Mutations in an antibody Fv directed at a Bacillaceae PH domain-containing protein

Target, a PH domain-containing protein from Bacillaceae: MQVTTQQIKQMLKEDEQLLATRRCSLLTYIFTFTPRPGVLAATTERLMFVGDYLIQPGELVETYDYTTIQKFRLKRGLFYPRFSLKVKGDQVQFKYLSDSQPQAFIELVNAQRKHVR

Starting Fv, with VH and VL each numbered sequentially: VH: EVQLVESGGGVVQPGRSLRLSCAASGFIFIMWAMHWVRQAPGKGLEWVAVIWFNGNYKYYADSVKGRFTISRDNSKSTLYLQMNNLRAEDTAVYYCARPLHIIVTHRHAPNTPLGYWGQGTLVTVSS VL: QSVLTQPPSVSAAPGQKVTISCSGSSSNIGSYDVSWYQQLPGTAPKLLIYDNSVRPSGIPDRFSGSKSGTSATLGITGLQTGDEADYYCGTGDSSSDTAVFGGGTKLTVL

The predicted pose of the binder on its target:
Amino acid sequence: MQVTTQQIKQMLKEDEQLLATRRCSLLTYIFTFTPRPGVLAATTERLMFVGDYLIQPGELVETYDYTTIQKFRLKRGLFYPRFSLKVKGDQVQFKYLSDSQPQAFIELVNAQRKHVR
Amino acid sequence: EVQLVESGGGVVQPGRSLRLSCAASGFIFIMWAMHWVRQAPGKGLEWVAVIWFNGNYKYYADSVKGRFTISRDNSKSTLYLQMNNLRAEDTAVYYCARPLHIIVTHRHAPNTPLGYWGQGTLVTVSS
Amino acid sequence: QSVLTQPPSVSAAPGQKVTISCSGSSSNIGSYDVSWYQQLPGTAPKLLIYDNSVRPSGIPDRFSGSKSGTSATLGITGLQTGDEADYYCGTGDSSSDTAVFGGGTKLTVL
Repeated sequence: MQVTTQQIKQMLKEDEQLLATRRCSLLTYIFTFTPRPGVLAATTERLMFVGDYLIQPGELVETYDYTTIQKFRLKRGLFYPRFSLKVKGDQVQFKYLSDSQPQAFIELVNAQRKHVR
Repeated sequence: EVQLVESGGGVVQPGRSLRLSCAASGFIFIMWAMHWVRQAPGKGLEWVAVIWFNGNYKYYADSVKGRFTISRDNSKSTLYLQMNNLRAEDTAVYYCARPLHIIVTHRHAPNTPLGYWGQGTLVTVSS
Repeated sequence: QSVLTQPPSVSAAPGQKVTISCSGSSSNIGSYDVSWYQQLPGTAPKLLIYDNSVRPSGIPDRFSGSKSGTSATLGITGLQTGDEADYYCGTGDSSSDTAVFGGGTKLTVL
């Protein structure tokens, strides 16, 4: 089941606002090498990935506080474009659909990182 | 419905061993990190250990490191705690707990909200 | 031996407001979000608040949480006799890659 914007808003902290979303797939080999579809959400405090769910919303939620993000950029691979996120000791990638405006999302997130420092 | 049922508690003498089990149902066990938390009688909560979904990463509280081993059998949806060289201060109710969220970064496993808890099993270590 | 410090007890009358504090350090509350757990007498703990201020589904809005610096606070308004319980704060510890809890606070509703 696809996670909705309304469900994501219900997961936000008090005074936290949702700024933008991008439907994408988390690229991980932790779950039998299958990308996990969901939504990458930029808020006033953090970057969140909220996975599509099997039983109930909020099963897969990854949070990246802006202060922990070392790098957030586009990568153009041989096969597909992706958001590339570097956090302390880890690198996380998200495959996205070609019709999104990916550079605008990158700029929004990196502007938020500057604001919270 | 998420259910966690601990078993294997009992009375044992100091220096002995005991193995706890936690039977899980109502969720896809192999996708979730799992925790043990204990509570000595009349005392507060103490985090004990976490095991990552595939068993490859384990984290322990200093108080049990080297004596306790967390493990899992994903084919049986069962979490275990092997407790060796038991001491009187290990007397507690032991809870099995599941995080609120699926964890994809093993370093995050210890510091996650614990969304679901079993009813616990009592371990008494006394002469 | 609690890493996080809570008052041992608090009390208030039905309908009133109470707050429970949780004091830590830069390696725990200063680095990670705080959760709160309610333990009714004779029962297992239940997640009450996570990510400093977020209520899980089914938790009424008279429960609230906040964090400032290395301290966190649980607020309970409209106090009911059924709120008599022990309350624990919990978070991670970056210095040891572990989880830590406060010593607990017993709430009495007079």

All structures, and all gains, losses and ties in binding, are computed rather than measured.

(1) VH p.Trp52Leu, p.Ile102Tyr and p.Val104Lys are combined with VL p.Val54Ile. Initially, VH Trp52 touches target Ile30, and VL Val54 touches target Lys13. VH Ile102 and Val104 hydrogen-bond through their backbones to target Glu59 and Glu62, and cover target Leu26, Phe31 and Leu60. Swapping in these residues is predicted to leave a far weaker binder, so the starting design remains the template. No reliable pose emerges. Lysine may suit the hydrophobic patch poorly, but its effect is not isolated.

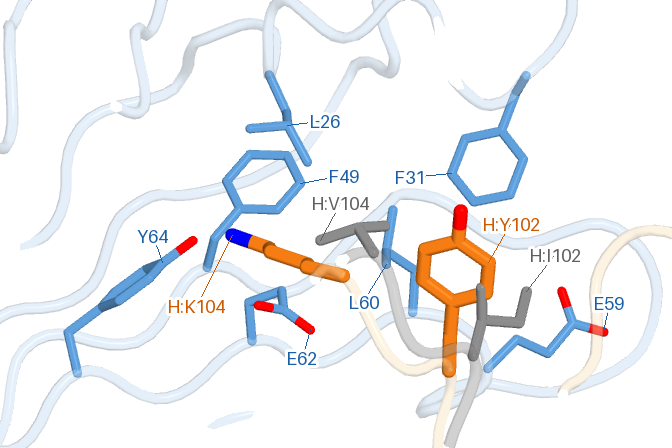
VH p.Ile102Tyr and p.Val104Lys overlaid on the template pose near target Leu26, Phe31, Glu59 and Glu62, with old side chains gray, new ones orange and target residues blue. The close-ups each come from a single predicted structure, whose polar contacts are dashed; a bond that most other predictions lack is treated as absent in the text.

(2) This step introduces VH p.Met31Trp and p.His106Pro. The methionine rests against target Phe31, while the histidine has no lasting contact. Much tighter binding is computed, and the variant becomes the template. VH Trp31 reaches both Phe31 and Arg36 of the target, whereas VH Pro106 still lacks a steady partner. VH Trp52 and Phe53 pick up target Tyr29, although VH Arg107 loses its salt bridge to target Asp90. The indole may cover more nonpolar surface, and proline may stiffen CDR-H3.

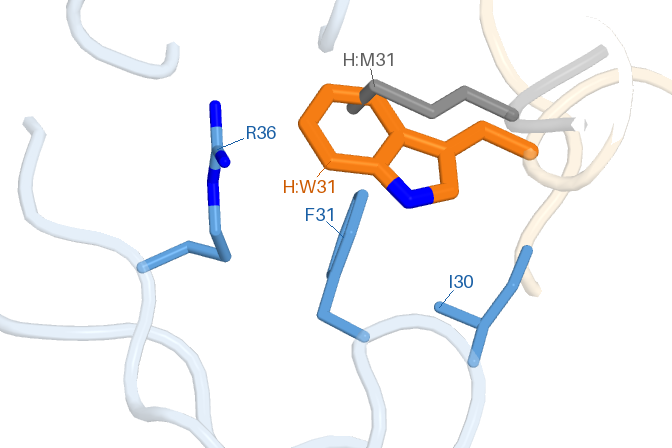
VH p.Met31Trp with target Ile30, Phe31 and Arg36.

(3) VH p.Trp52Met alters a contact with target Tyr29, and VL p.Val54Tyr alters contacts with target Met11 and Lys13. With both mutations, the complex is expected to form far less readily, and neither is kept. The Fv cannot be placed with confidence, so contacts offer no explanation.

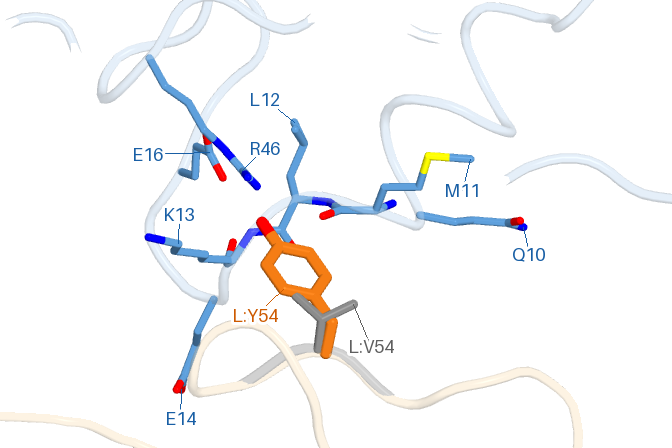
VL p.Val54Tyr overlaid on the template pose near target Met11 and Lys13.

(4) VL p.Asp33Met and p.Val54Ala replace, respectively, a salt-bridge partner of target Lys13 and a side chain lying against target Met11 and Lys13. Swapping them in gives a much weaker predicted binder, and the template stands. The modelled pose is uncertain. Removing the charge opposite the lysine is a plausible cause, though the smaller alanine may contribute.

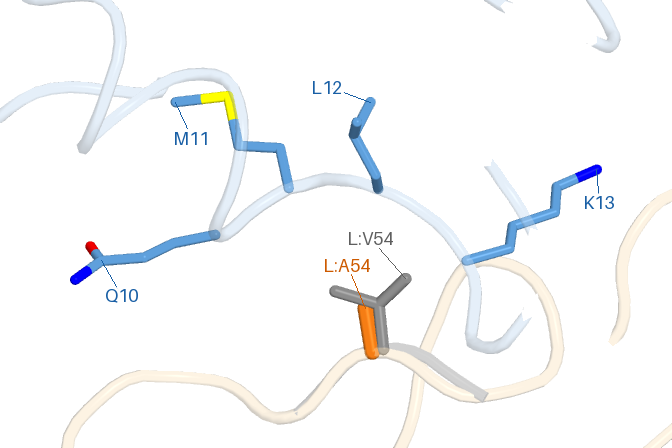
VL p.Val54Ala overlaid on the template pose near target Met11 and Lys13.

(5) VH p.Trp31Asp and p.Trp32Phe change adjacent CDR-H1 tryptophans, the first touching target Phe31 and Arg36, the second target Glu59. Computed binding is far weaker, and both are discarded. VH Asp31 forms a salt bridge with target Arg36, and VH Phe32 still meets target Glu59, which now pairs with VH Arg98. However, target Phe31 loses contact with VH positions 31 and 102. The new charge pairs apparently cannot replace hydrophobic packing.

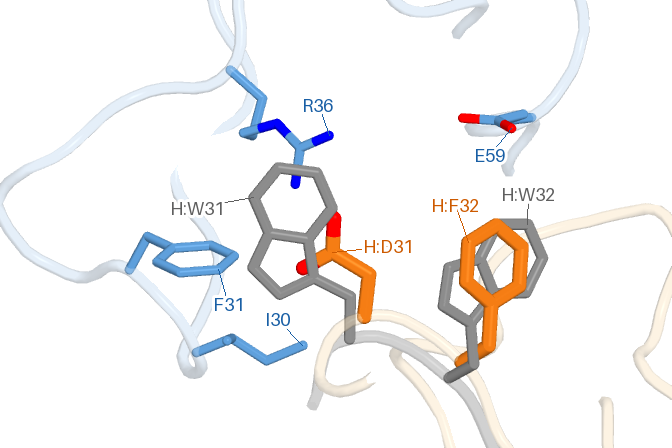
VH p.Trp31Asp and p.Trp32Phe with target Phe31, Arg36 and Glu59.

(6) VL p.Asp33Thr alone replaces the CDR-L1 carboxylate paired with target Lys13. If the Fv undergoes this mutation, its complex is predicted to form much less readily, so aspartate stays. The threonine finds no stable partner, and VL Asp51 also stops packing against target Lys13. A short, neutral side chain probably cannot hold the lysine in place.

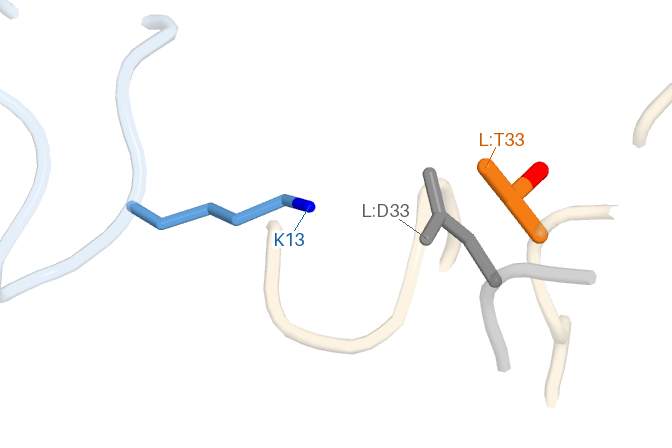
VL p.Asp33Thr with target Lys13.

(7) VH p.His108Leu changes a CDR-H3 residue that only grazes target Glu62 and Thr63. Swapping in leucine is predicted to make a stronger binder, which becomes the template. The leucine lies against target Glu62 and Tyr64, while VH Pro106 and the backbone of VH Arg107 engage target Asp90. VH Trp31 trades target Arg36 for Ile30. A nonpolar side chain seems to seat the loop better against the target strand and its aromatic ring.

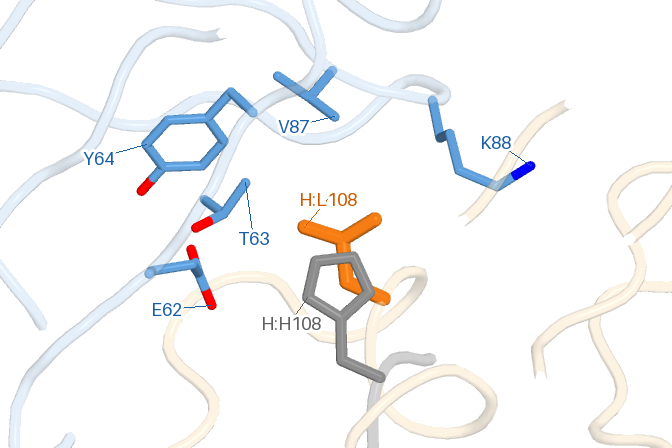
VH p.His108Leu with target Glu62, Thr63 and Tyr64.

(8) VH p.Leu100Ser accompanies VL p.Tyr32Gln, p.Asp33Glu and p.Asp97Glu. VH Leu100 skims target Gly58 and Glu59, and VL Asp33 pairs with target Lys13. Target Lys88 has a hydrogen bond to VL Tyr32 and a salt bridge to VL Asp97. Computed binding is essentially unaltered, and the template is retained. VH Ser100 remains marginal, and VL Glu33 preserves the salt bridge. Both bonds to target Lys88 disappear, suggesting that they are dispensable or offset by its new contact with VH Leu108.

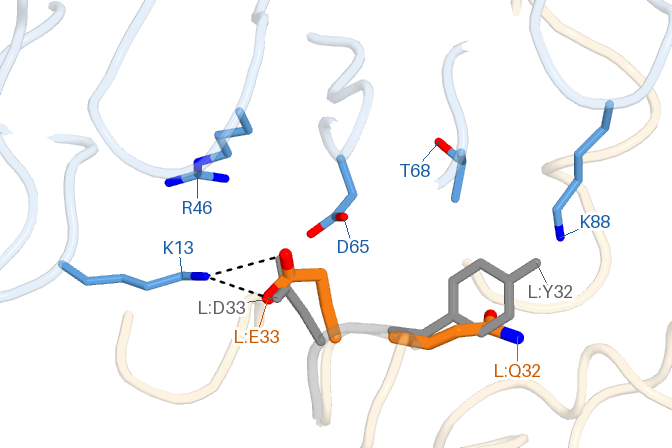
VL p.Asp33Glu and p.Tyr32Gln with target Lys13, Asp65 and Lys88.

(9) VL p.Asp33Ser and p.Asp97Trp replace the salt-bridge partners of target Lys13 and Lys88, respectively. With these mutations, the complex is expected to form far less readily, and neither is adopted. The tryptophan leans on target Lys88, but the serine scarcely reaches target Lys13. Together with steps 6 and 8, this points to the missing acid at VL position 33 as the likelier cause.

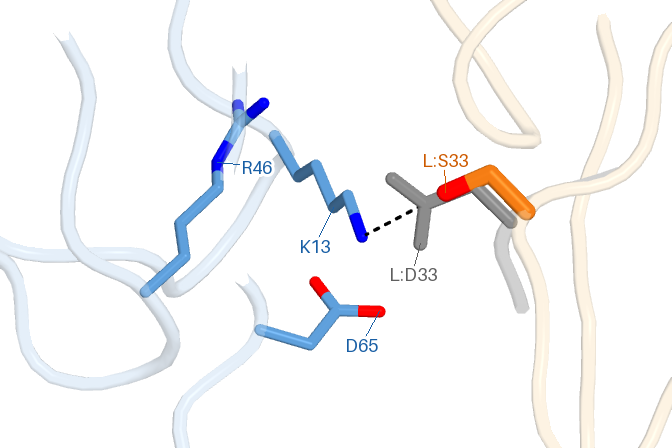
VL p.Asp33Ser with target Lys13, Arg46 and Asp65.

(10) VH p.Trp31Asn and p.Pro106Met are introduced together. The tryptophan now covers target Ile30, Phe31, Leu54 and Ile55, and the proline touches target Asp90. The swap is predicted to leave a much weaker binder and is not carried forward. The pose shifts: asparagine merely brushes target Arg36, methionine meets target Ile30, and VH Leu108 leaves target Glu62. Lost hydrophobic cover, a reshaped CDR-H3 or both could be responsible.

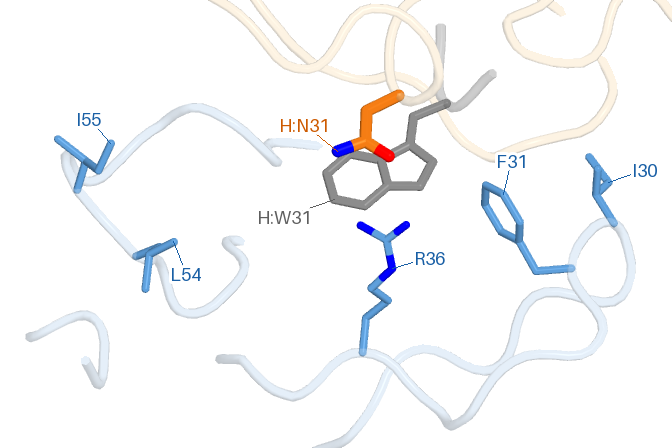
VH p.Trp31Asn with target Ile30, Phe31, Arg36, Leu54 and Ile55.

(11) VL p.Asp51Gln changes a CDR-L2 residue that sits against target Lys13 and forms a salt bridge with target Arg46. Weaker binding is computed, and the template is unchanged. Glutamine makes only glancing contact with target Met11, Lys13, Arg46 and Thr63. A compact acid probably fits between the two basic side chains better than a longer, neutral amide.

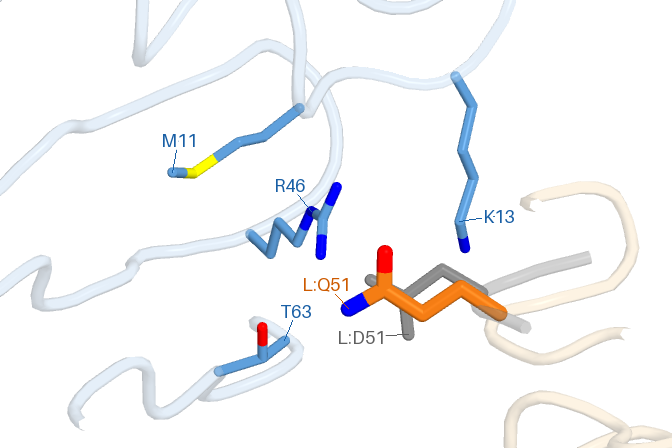
VL p.Asp51Gln with target Lys13 and Arg46.

(12) VH p.Ile103Val and p.Arg107His join VL p.Tyr32Lys and p.Ser94Tyr. VH Ile103 lightly touches target Ile30 and Glu62, and VH Arg107 hydrogen-bonds to target Asp90 and the backbone of target Lys88. That lysine also bonds to VL Tyr32 and grazes VL Ser94. With these mutations, the complex is predicted to form more readily, and the variant becomes the template. VH His107 gives up the bond to the lysine but adds a side-chain hydrogen bond to target Asp90. VH Val103 and VL Tyr94 remain peripheral, and VL Lys32 just reaches target Asp65 and Thr68. The histidine bond may help, as may a positive charge near target Asp65, but neither is isolated.

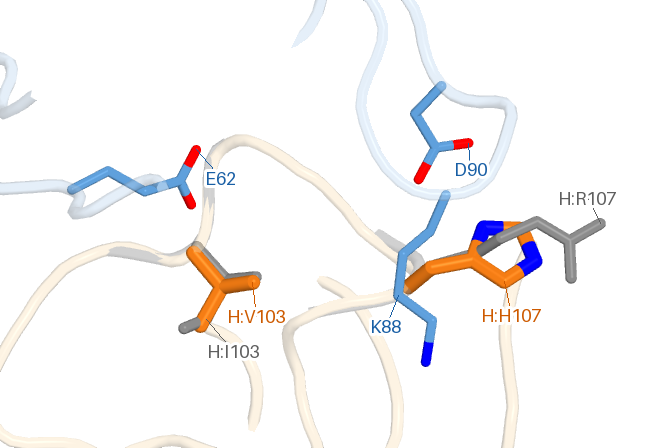
VH p.Arg107His and p.Ile103Val with target Glu62, Lys88 and Asp90.

(13) This step pairs VH p.Phe53Arg with VH p.Thr105Asp. The phenylalanine lies on target Tyr29 and Ile30, while the threonine hydrogen-bonds to target Glu62 and touches target Val87 and Asp90. Swapping in the charged residues yields a far weaker predicted binder, and both are dropped. No dependable pose is obtained. Aspartate may be repelled by the two target acids, and arginine may suit the nonpolar patch poorly.

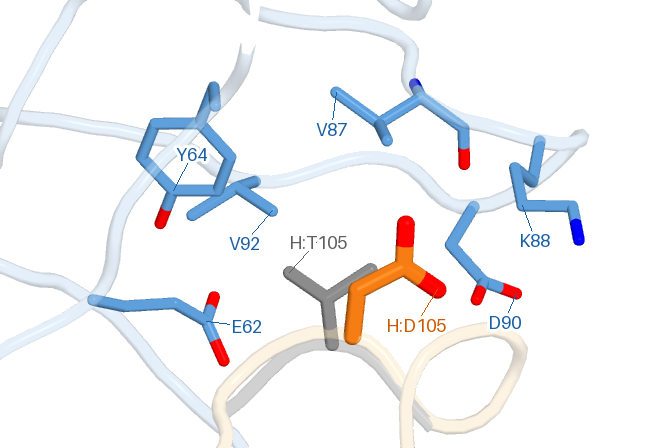
VH p.Thr105Asp overlaid on the template pose near target Glu62, Val87 and Asp90.

(14) VL p.Ser31Gly and p.Ser53Lys replace serines in faint contact with the target, the first at Asp65 and the second at Lys13 and Glu14. Computed binding is about the same, so the template stays. The glycine remains marginal, and the new lysine rests against target Lys13. VL Asp51 loses its salt bridge to target Arg46, while VL Asp33 is no longer close to the like-charged target Asp65. These effects may cancel.

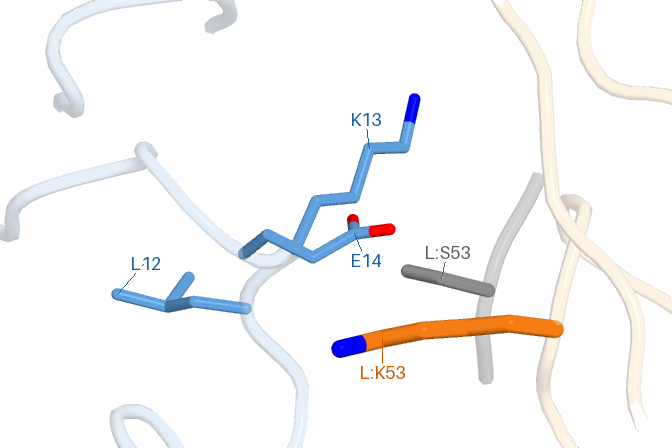
VL p.Ser53Lys with target Leu12, Lys13 and Glu14.

The best design is that of step 12, which has a confidently modelled interface and is predicted to bind far better than the start. It carries VH p.Met31Trp, p.Ile103Val, p.His106Pro, p.Arg107His and p.His108Leu, with VL p.Tyr32Lys and p.Ser94Tyr.

Final Fv: VH: EVQLVESGGGVVQPGRSLRLSCAASGFIFIWWAMHWVRQAPGKGLEWVAVIWFNGNYKYYADSVKGRFTISRDNSKSTLYLQMNNLRAEDTAVYYCARPLHIVVTPHLAPNTPLGYWGQGTLVTVSS VL: QSVLTQPPSVSAAPGQKVTISCSGSSSNIGSKDVSWYQQLPGTAPKLLIYDNSVRPSGIPDRFSGSKSGTSATLGITGLQTGDEADYYCGTGDYSSDTAVFGGGTKLTVL

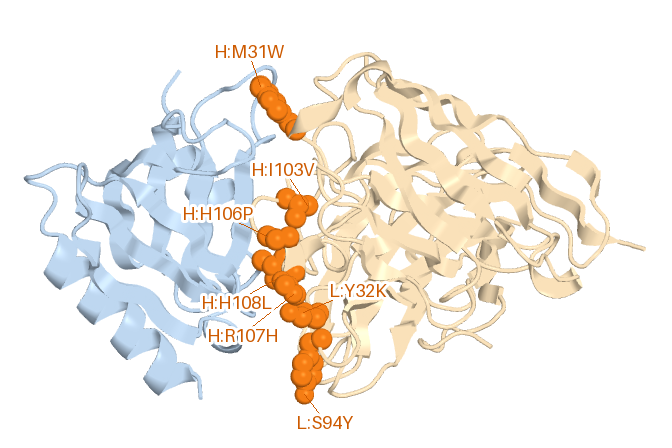
The final complex, with the target pale blue, the Fv pale orange and side chains that differ from the start as orange spheres.

The predictions favor a CDR-H3 whose backbone hydrogen-bonds along target Glu59 to Glu62, with nonpolar side chains at VH 102, 104 and 108. The favored loop also holds proline at VH 106, and threonine and histidine at VH 105 and 107 to bond with target Glu62 and Asp90. Within it, only leucine at VH 108 is tested alone. Aromatic residues at VH 31 and 53 appear to suit the surface formed by target Tyr29, Ile30, Phe31, Leu54 and Ile55. Target Lys13 and Arg46 call for acids at VL 33 and 51, whereas light-chain bonds to target Lys88 seem more negotiable. The predictions disfavor neutralizing either acid. Less certainly, because the mutations come in groups, they also disfavor small polar residues at VH 31, charges at VH 53, 104 or 105, and replacement of VH Trp52 or VL Val54.